The target is a lipoprotein from Rhodobacterales. Its binding site combines strands rich in aromatic side chains with loops that offer polar groups and glycine backbone.

Target sequence: MILRIALACTLVATPLMATEWRLKEGDRPLNSSELEALAGRTLTFYDDGRSTYSAGGSFSYTYSPANGGGTAFGTYHIAEDGSICTRFRNGLGRCDLYVLNGTRMLLITETGERYPVRPE

The binder is a nanobody, starting from: QVQLQESGGGLVQAGGSLRLSCAASGSTVSEYRMGWYRQAPGKQRELVAVIDDESTNYADSVKGRFTISRDNAKNTVYLQMDSLRPEDTAVYYCNALDIFEGLKEYWGQGTQVTVSS

Co-folded model of the target and the binder:
């Protein structure tokens, strides 16, 4: 009698370690329609750096003059956990979570830093 | 987290050259926008040069005289300073800027450059 171990099934079911986002009271992650609406927007942070999201999945970050100016280019997608994941042309990437807290939008990093977006 | 250690500062006559080094540990320099900043006594810290995979940029006051470069194998960033002037006298700081963490910055402790006339 050959007992086959379900180890291959456990490889299929091996849990991915999900990012635990460090939310604070009042934080609400953007929903799917709000995330889709990022296409065509430029978000300005309080240090005057800018993230630009384009239809078709193009992304750019423009540095403030204090940080030397210039633009980094890449792509973005919406991940299963609702985060925005970017990949730059150098192959580096990251995921960030946008939340609303009241009327304020903030970007939350994987290590829990919080960066408010300027109101439009 | 990246730690940064500058070296190569010192006293040099006007018209001379120095090369500053910034050795990184804990992370790789290719993950950051690396930069050199300087602060003269009584002045605000100012940008000198930045480098990442996309570009280099320089302050107007140093264009054509200073060159930033990066050696990923040595995990080190350099500032080659040529045609030095007395007004280049400052503490020079290495900086690593992580745009992925909302522009989190890491600083070295600085190295003194003194240009005598």
């Amino acid at each position: 009698m050959i007992l086959r171990i379900a180890l291959a099934c456990t490889l299929v079911a091996t849990p991915l370690m999900a990012t635990e986002w460090r939310l604070k009271e009042g934080d609400r992650p953007l929903n799917s329609s709000e995330l889709e609406a990022l296409a065509g927007r430029t978000l300005t942070f309080y240090d005057d750096g800018r993230s630009t999201y384009s239809a078709g999945g193009s992304f750019s970050y423009t540095y403030s003059p204090a940080n030397g100016g210039g633009t980094a280019f890449g792509t973005y997608h919406i991940a299963e956990d609702g985060s925005i994941c970017t990949r730059f042309r150098n192959g580096l990437g990251r995921c960030d979570l946008y939340v609303l807290n009241g009327t304020r939008m903030l970007l939350i990093t994987e290590t829990g830093e919080r960066y408010p977006v300027r109101p439009e | 987290q990246v730690q940064l250690q500058e070296s190569g500062g010192g006293l040099v006559q006007a018209g001379g050259s120095l090369r500053l080094s910034c050795a990184a540990s804990g992370s790789t320099v290719s993950e950051y926008r690396m930069g050199w900043y300087r602060q003269a006594p009584g002045k605000q810290r100012e940008l000198v040069a930045v480098i990442d995979d996309e570009s280099t940029n320089y302050a107007d006051s140093v264009k054509g005289r200073f060159t930033i470069s990066r050696d990923n194998a040595k995990n080190t960033v350099y500032l080659q300073m040529d045609s030095l002037r007395p007004e280049d006298t400052a503490v020079y700081y290495c900086n690593a800027l992580d745009i992925f963490e909302g522009l989190k910055e890491y600083w070295g402790q600085g190295t003194q450059v003194t240009v005598s006339s």

Numbering runs sequentially along each chain, not by an antibody scheme. All structures and binding effects here are computed, and would need experiments to confirm them.

At the start, the binder's CDR3 lays L97, I99 and F100 across a patch that includes target Y61, Y63, F88 and L92. Binder R33 and N57 hydrogen-bond to the target backbone from N67 to G69, while binder D53 and E54 engage target N90 and R89.

The first variant carries I99P in CDR3, and the predicted verdict is weaker binding. The isoleucine sits against target Y61, Y63 and F88, whereas with proline the binder cannot be placed reliably. Proline has less reach and restricts the backbone, so it probably fits this aromatic cluster poorly.

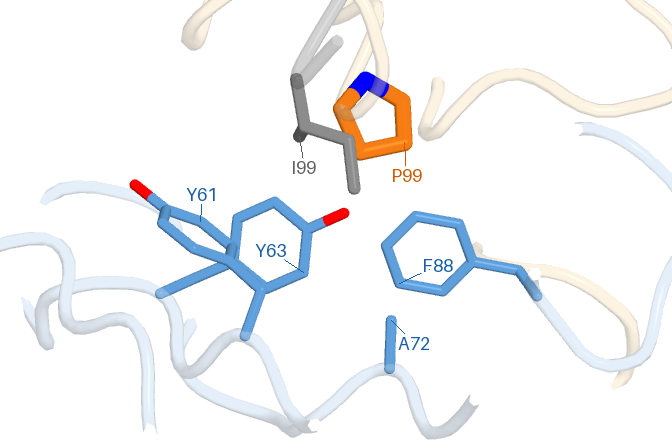
Close-up of I99P, with the old side chain in gray, the new one in orange, and target Y61, Y63, A72 and F88 in blue. Throughout, dashed lines are the polar contacts of just the one model drawn; a bond that most other predictions lack is treated as absent in the text.

If the binder takes I99D instead, the complex is expected to be less stable than the starting one. Again no dependable pose emerges. A short, charged side chain is costly to bury among aromatic rings, which suggests that this position needs hydrophobic bulk.

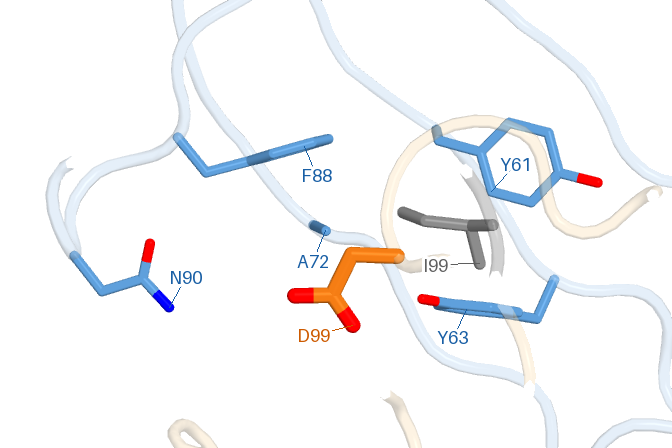
I99D beside target Y61, Y63, A72, F88 and N90.

Given L103M in CDR3, modelled binding stays about level. Leucine rests on target D47 and Y61, while the more flexible methionine lies against target Y115. One contact appears to substitute for the other, and the starting design is retained.

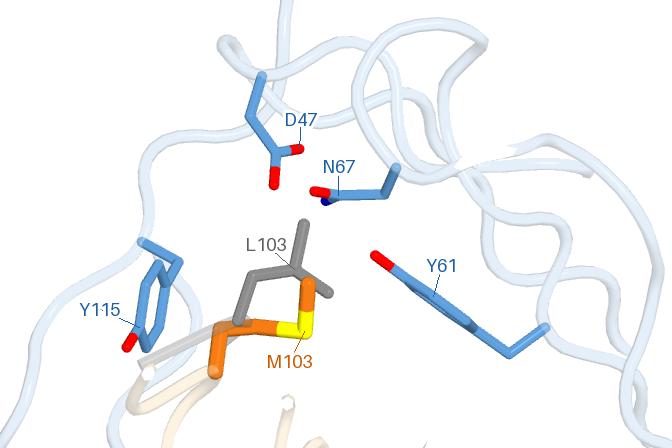
L103M with target D47, Y61, N67 and Y115.

The L97R variant, also in CDR3, has a higher predicted affinity than the starting design. Leucine touches target Y63 and N67; arginine stays against N67 and adds a hydrogen bond to it. A long side chain with a polar tip plausibly suits this loop better, even though binder K104 loses its salt bridge to target E113. L97R is carried forward.

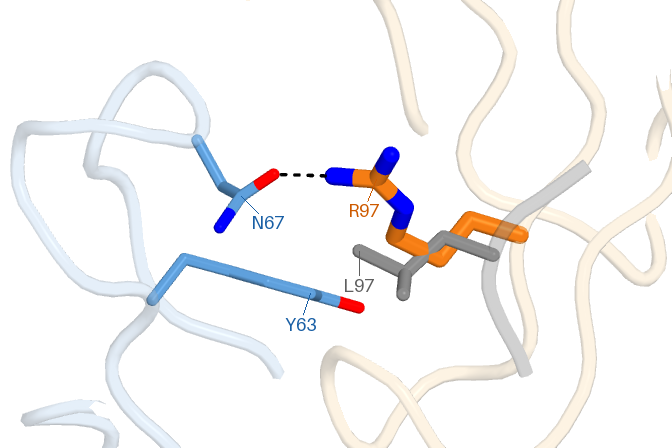
L97R with target Y63 and N67.

Next comes E31K in CDR1, and computed affinity improves greatly. The glutamate only grazes target L92 and the lysine has no lasting partner, so local contacts do not explain the gain. The binder does shift: its I99 gains contact with target Y63 and a backbone hydrogen bond to target R94, and its F100 trades target R94 for N90. Hydrogen bonds to target G68 and Y61 are lost. The benefit may come from this reseating, and L97R/E31K becomes the best design so far.

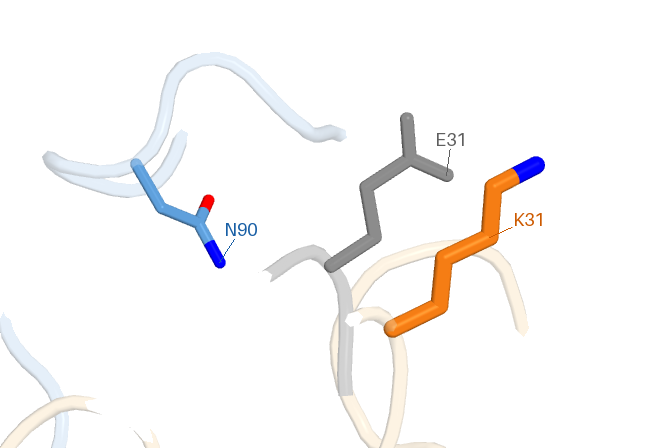
E31K shown with target N90.

For I99P on this new background, the predicted verdict is much weaker binding. Isoleucine contacts target Y61, Y63 and F88 and bonds through its backbone to R94, while proline merely brushes target Y63 and A72. The pose moves, and binder F100 leaves target N90 and L92. As before, proline seems unable to fill the isoleucine's place.

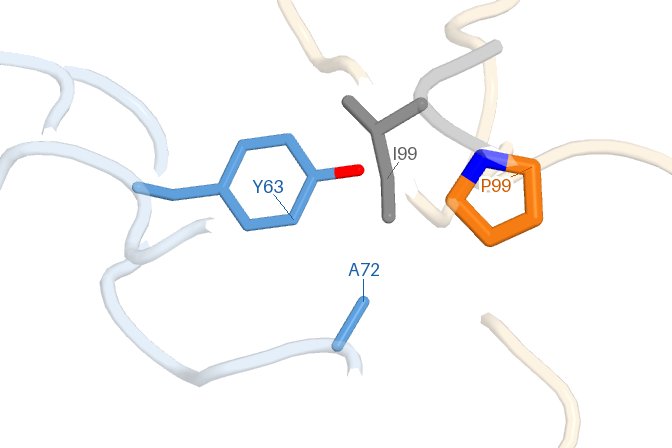
I99P with target Y63 and A72, the old binder laid onto the new pose.

Should the binder acquire E101P in CDR3, the complex is predicted to be far less stable. The glutamate lies against target L92; proline moves to target F45 and Y61 and makes a backbone hydrogen bond to R94. In the altered pose, binder Y37, R97 and I99 lose contacts with target N67, Y63 and Y61, respectively. The new contacts apparently do not repay the rearrangement.

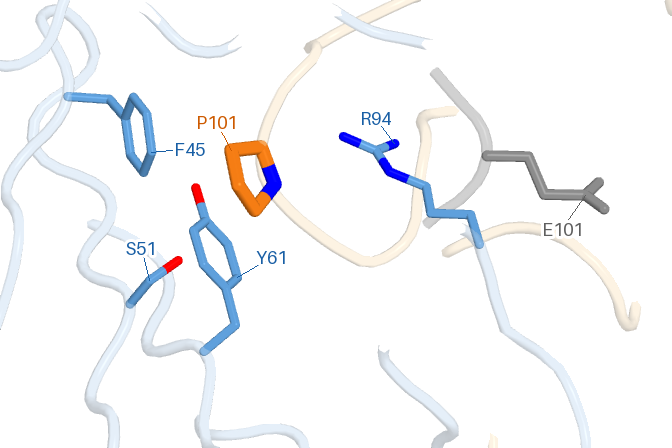
E101P with target F45, S51, Y61 and R94, the old binder overlaid on the new pose.

With D98E in CDR3, computed binding drops sharply. The aspartate has no stable partner in the best design so far, and the longer glutamate reaches target R94 to form a salt bridge. However, neighbouring binder I99 loses its backbone bond to R94 and its contact with target Y61 and Y63. An added charge pair is probably poor compensation for unseating that isoleucine.

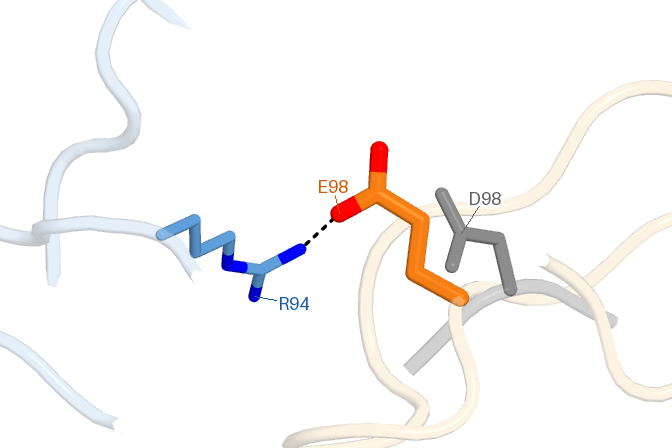
D98E and target R94.

The I99P/F100G variant's predicted affinity is far lower than that of the best design so far. Proline contacts target A72 and F88 but gives up Y61, Y63 and the bond to R94. Glycine only skims target Y61 and F88, where phenylalanine covered F88, N90 and L92. The shifted pose also brings binder E101 near the like charge of target D47. Lost hydrophobic surface is a likely cause, though this variant cannot divide the blame between its mutations.

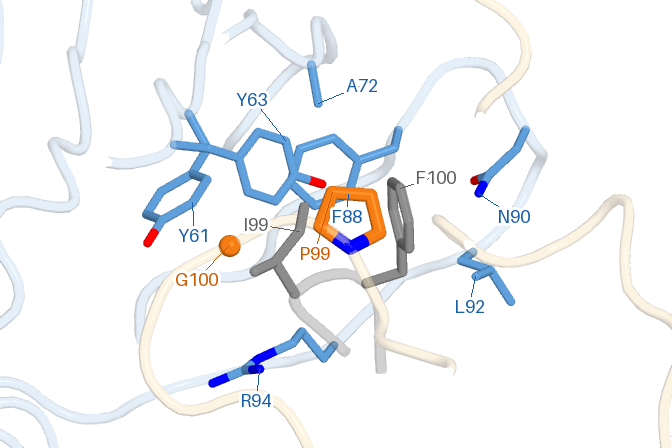
I99P/F100G among target Y61, Y63, A72, F88, N90, L92 and R94.

Next is F100G alone, and modelled affinity worsens greatly. The ring's contacts with target F88, N90 and L92 give way to a backbone hydrogen bond to target Y63. As the binder moves, its R97 lets go of target N67 and its I99 leaves target Y61. Removing the ring probably both empties a hydrophobic patch and loosens the loop.

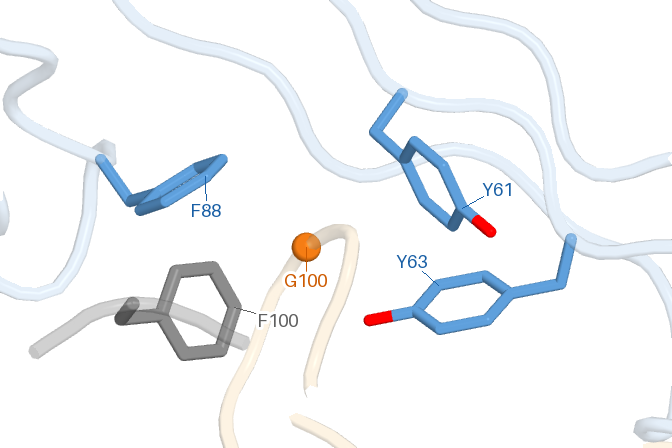
F100G with target Y61, Y63 and F88, the old binder laid onto the new pose.

The computed verdict on N57R, in CDR2, is much weaker binding. Asparagine hydrogen-bonds to the backbone of target G68, whereas arginine simply leans on G69. The pose changes, and binder I99 loses its hold on target Y61, Y63 and R94. This glycine-rich target loop seems to suit a compact polar partner here.

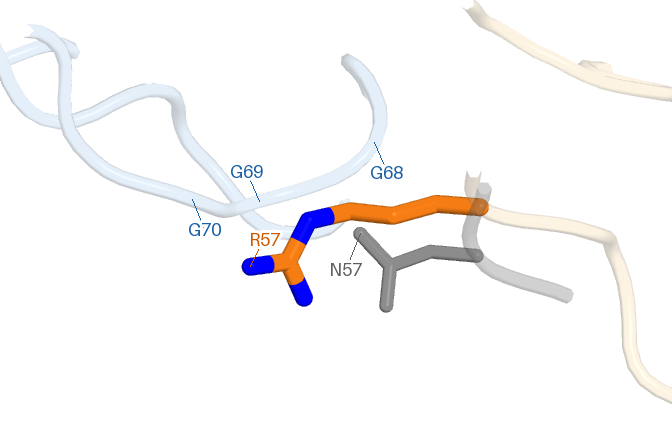
N57R beside target G68, G69 and G70.

Assuming the binder takes R33V in CDR1, the complex is expected to be far less stable. Arginine lies along target Y63 and hydrogen-bonds to the backbone of N67 and G69; with valine, no reliable placement is found. Valine has neither the length nor the side-chain donors for that work, suggesting that R33 is an anchor.

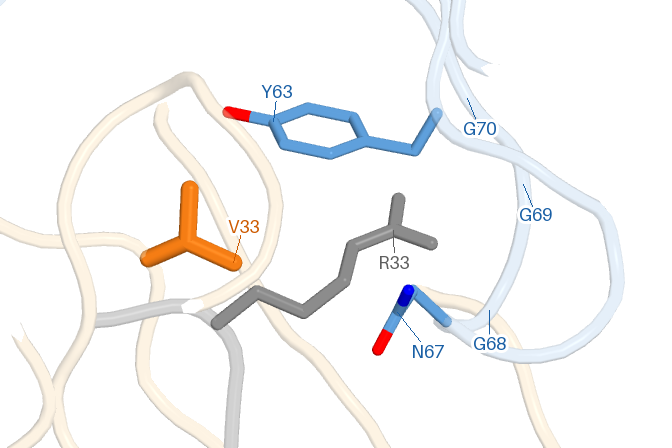
R33V with target Y63 and the loop from N67 to G70.

Given D52E in CDR2, predicted binding falls steeply. Aspartate makes no persistent target contact, and glutamate only just reaches target Y63. Binder R97 even gains a salt bridge to target D47, and binder K104 a hydrogen bond to target T111. The contacts do not account for this loss.

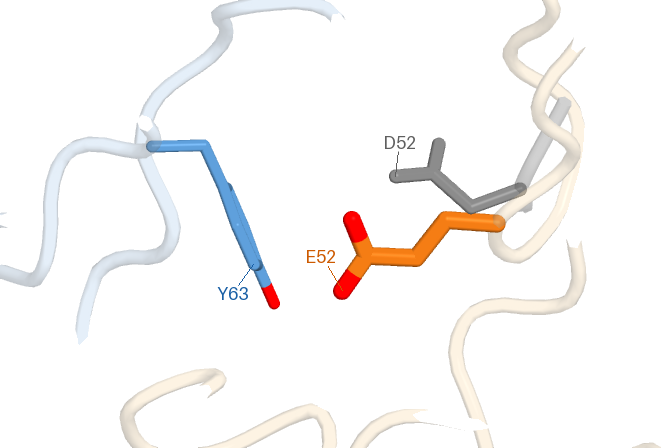
D52E and target Y63.

The F100Y variant has a far lower computed affinity than the best design so far. Phenylalanine sits on target F88, N90 and L92, but tyrosine relocates to target F59, Y61, R94, L107 and Y115. Binder I99 meanwhile loses target Y61 and Y63. The added hydroxyl may be ill suited to the original patch, pushing the loop into a less favorable arrangement.

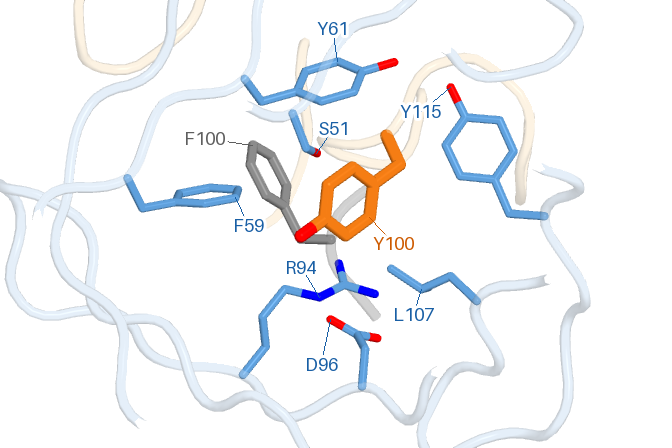
F100Y with target F59, Y61, R94, L107 and Y115, the old binder overlaid on the new pose.

The next mutation is R97V, and predicted affinity worsens greatly. Arginine touches target Y63 and N67 and hydrogen-bonds to the latter, while valine leaves the binder without a trustworthy pose. Together with the earlier leucine, this suggests that position 97 benefits from reach and a hydrogen-bond donor.

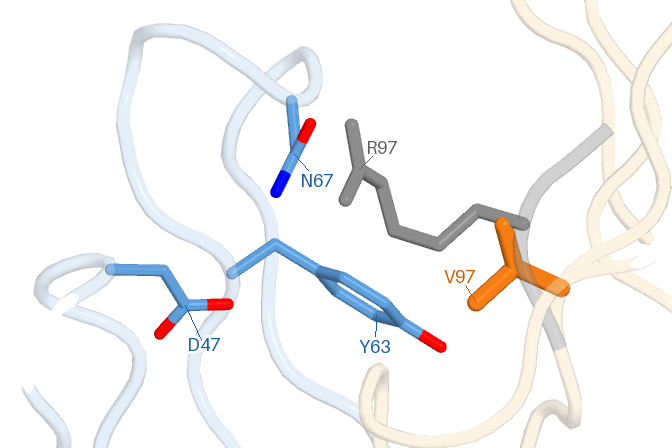
R97V with target D47, Y63 and N67.

For F100G/E101P, the predicted verdict is stronger binding. Glycine gives up the ring's contacts with target F88, N90 and L92 and bonds through its backbone to target Y63. Position 101 leaves target L92, and the proline settles against target F59, Y61, R94, L107 and Y115, with a backbone hydrogen bond to R94. In the shifted pose, binder D53 and E54 regain target N90 and R89, although binder Y37, R97 and I99 lose contacts with target N67, Y63 and Y61.

Each mutation alone is predicted to be very harmful, so the gain belongs to the pair, and both are kept. Glycine plausibly supplies the backbone freedom that lets the rigid proline seat among the aromatic rings. Reaching that patch is evidently not enough, since the tyrosine of F100Y touches the same residues.

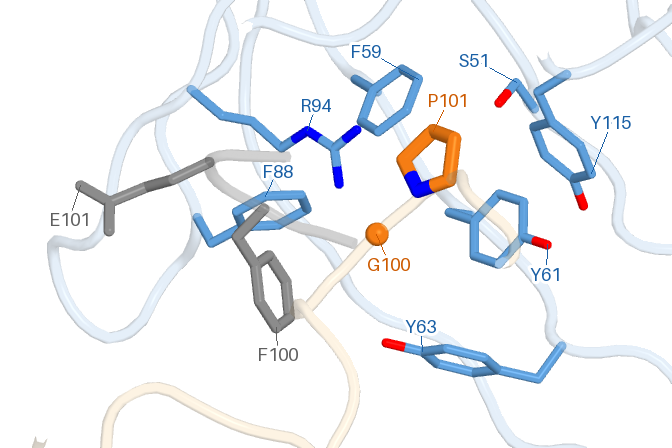
F100G/E101P with target F59, Y61, Y63, F88, R94 and Y115, the old binder laid onto the new pose.

The best design overall is E31K/L97R/F100G/E101P. It is predicted to bind far better than the start, and its interface is modelled with confidence.

Final sequence: QVQLQESGGGLVQAGGSLRLSCAASGSTVSKYRMGWYRQAPGKQRELVAVIDDESTNYADSVKGRFTISRDNAKNTVYLQMDSLRPEDTAVYYCNARDIGPGLKEYWGQGTQVTVSS

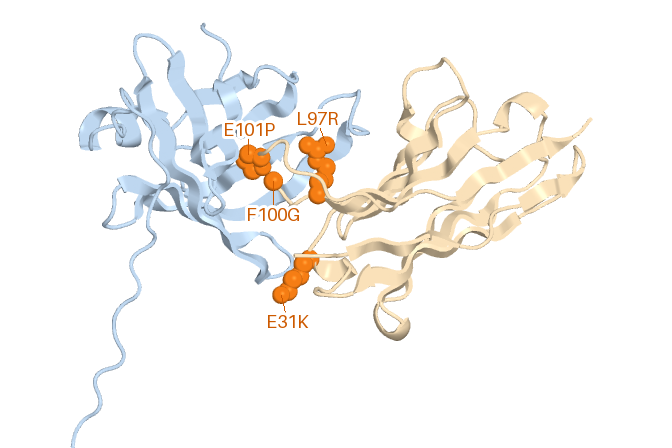
The whole final complex, with the target in pale blue, the binder in pale orange and the side chains that differ from the start as orange spheres.

The predictions favor a binder that grips the target's N67 to G69 loop with hydrogen bonds and covers its aromatic strands with CDR3. The grip calls for arginine at binder positions 33 and 97 and a compact asparagine at 57, supported by binder D53 and E54 at target N90 and R89. The aromatic surface favors hydrophobic isoleucine at binder position 99, against target F88, followed by glycine and proline together, with this stretch of backbone bonding to target Y63 and R94. Lysine is preferred to glutamate at binder position 31, for reasons that remain unclear, and position 103 accepts leucine or methionine in the starting design.

The predictions argue against binders with proline or aspartate at 99, valine at 33 or 97, arginine at 57, tyrosine at 100, glutamate at 52 or 98, or either half of the glycine and proline pair alone. They also caution against trusting a new salt bridge when it comes at the expense of the contacts made by binder I99.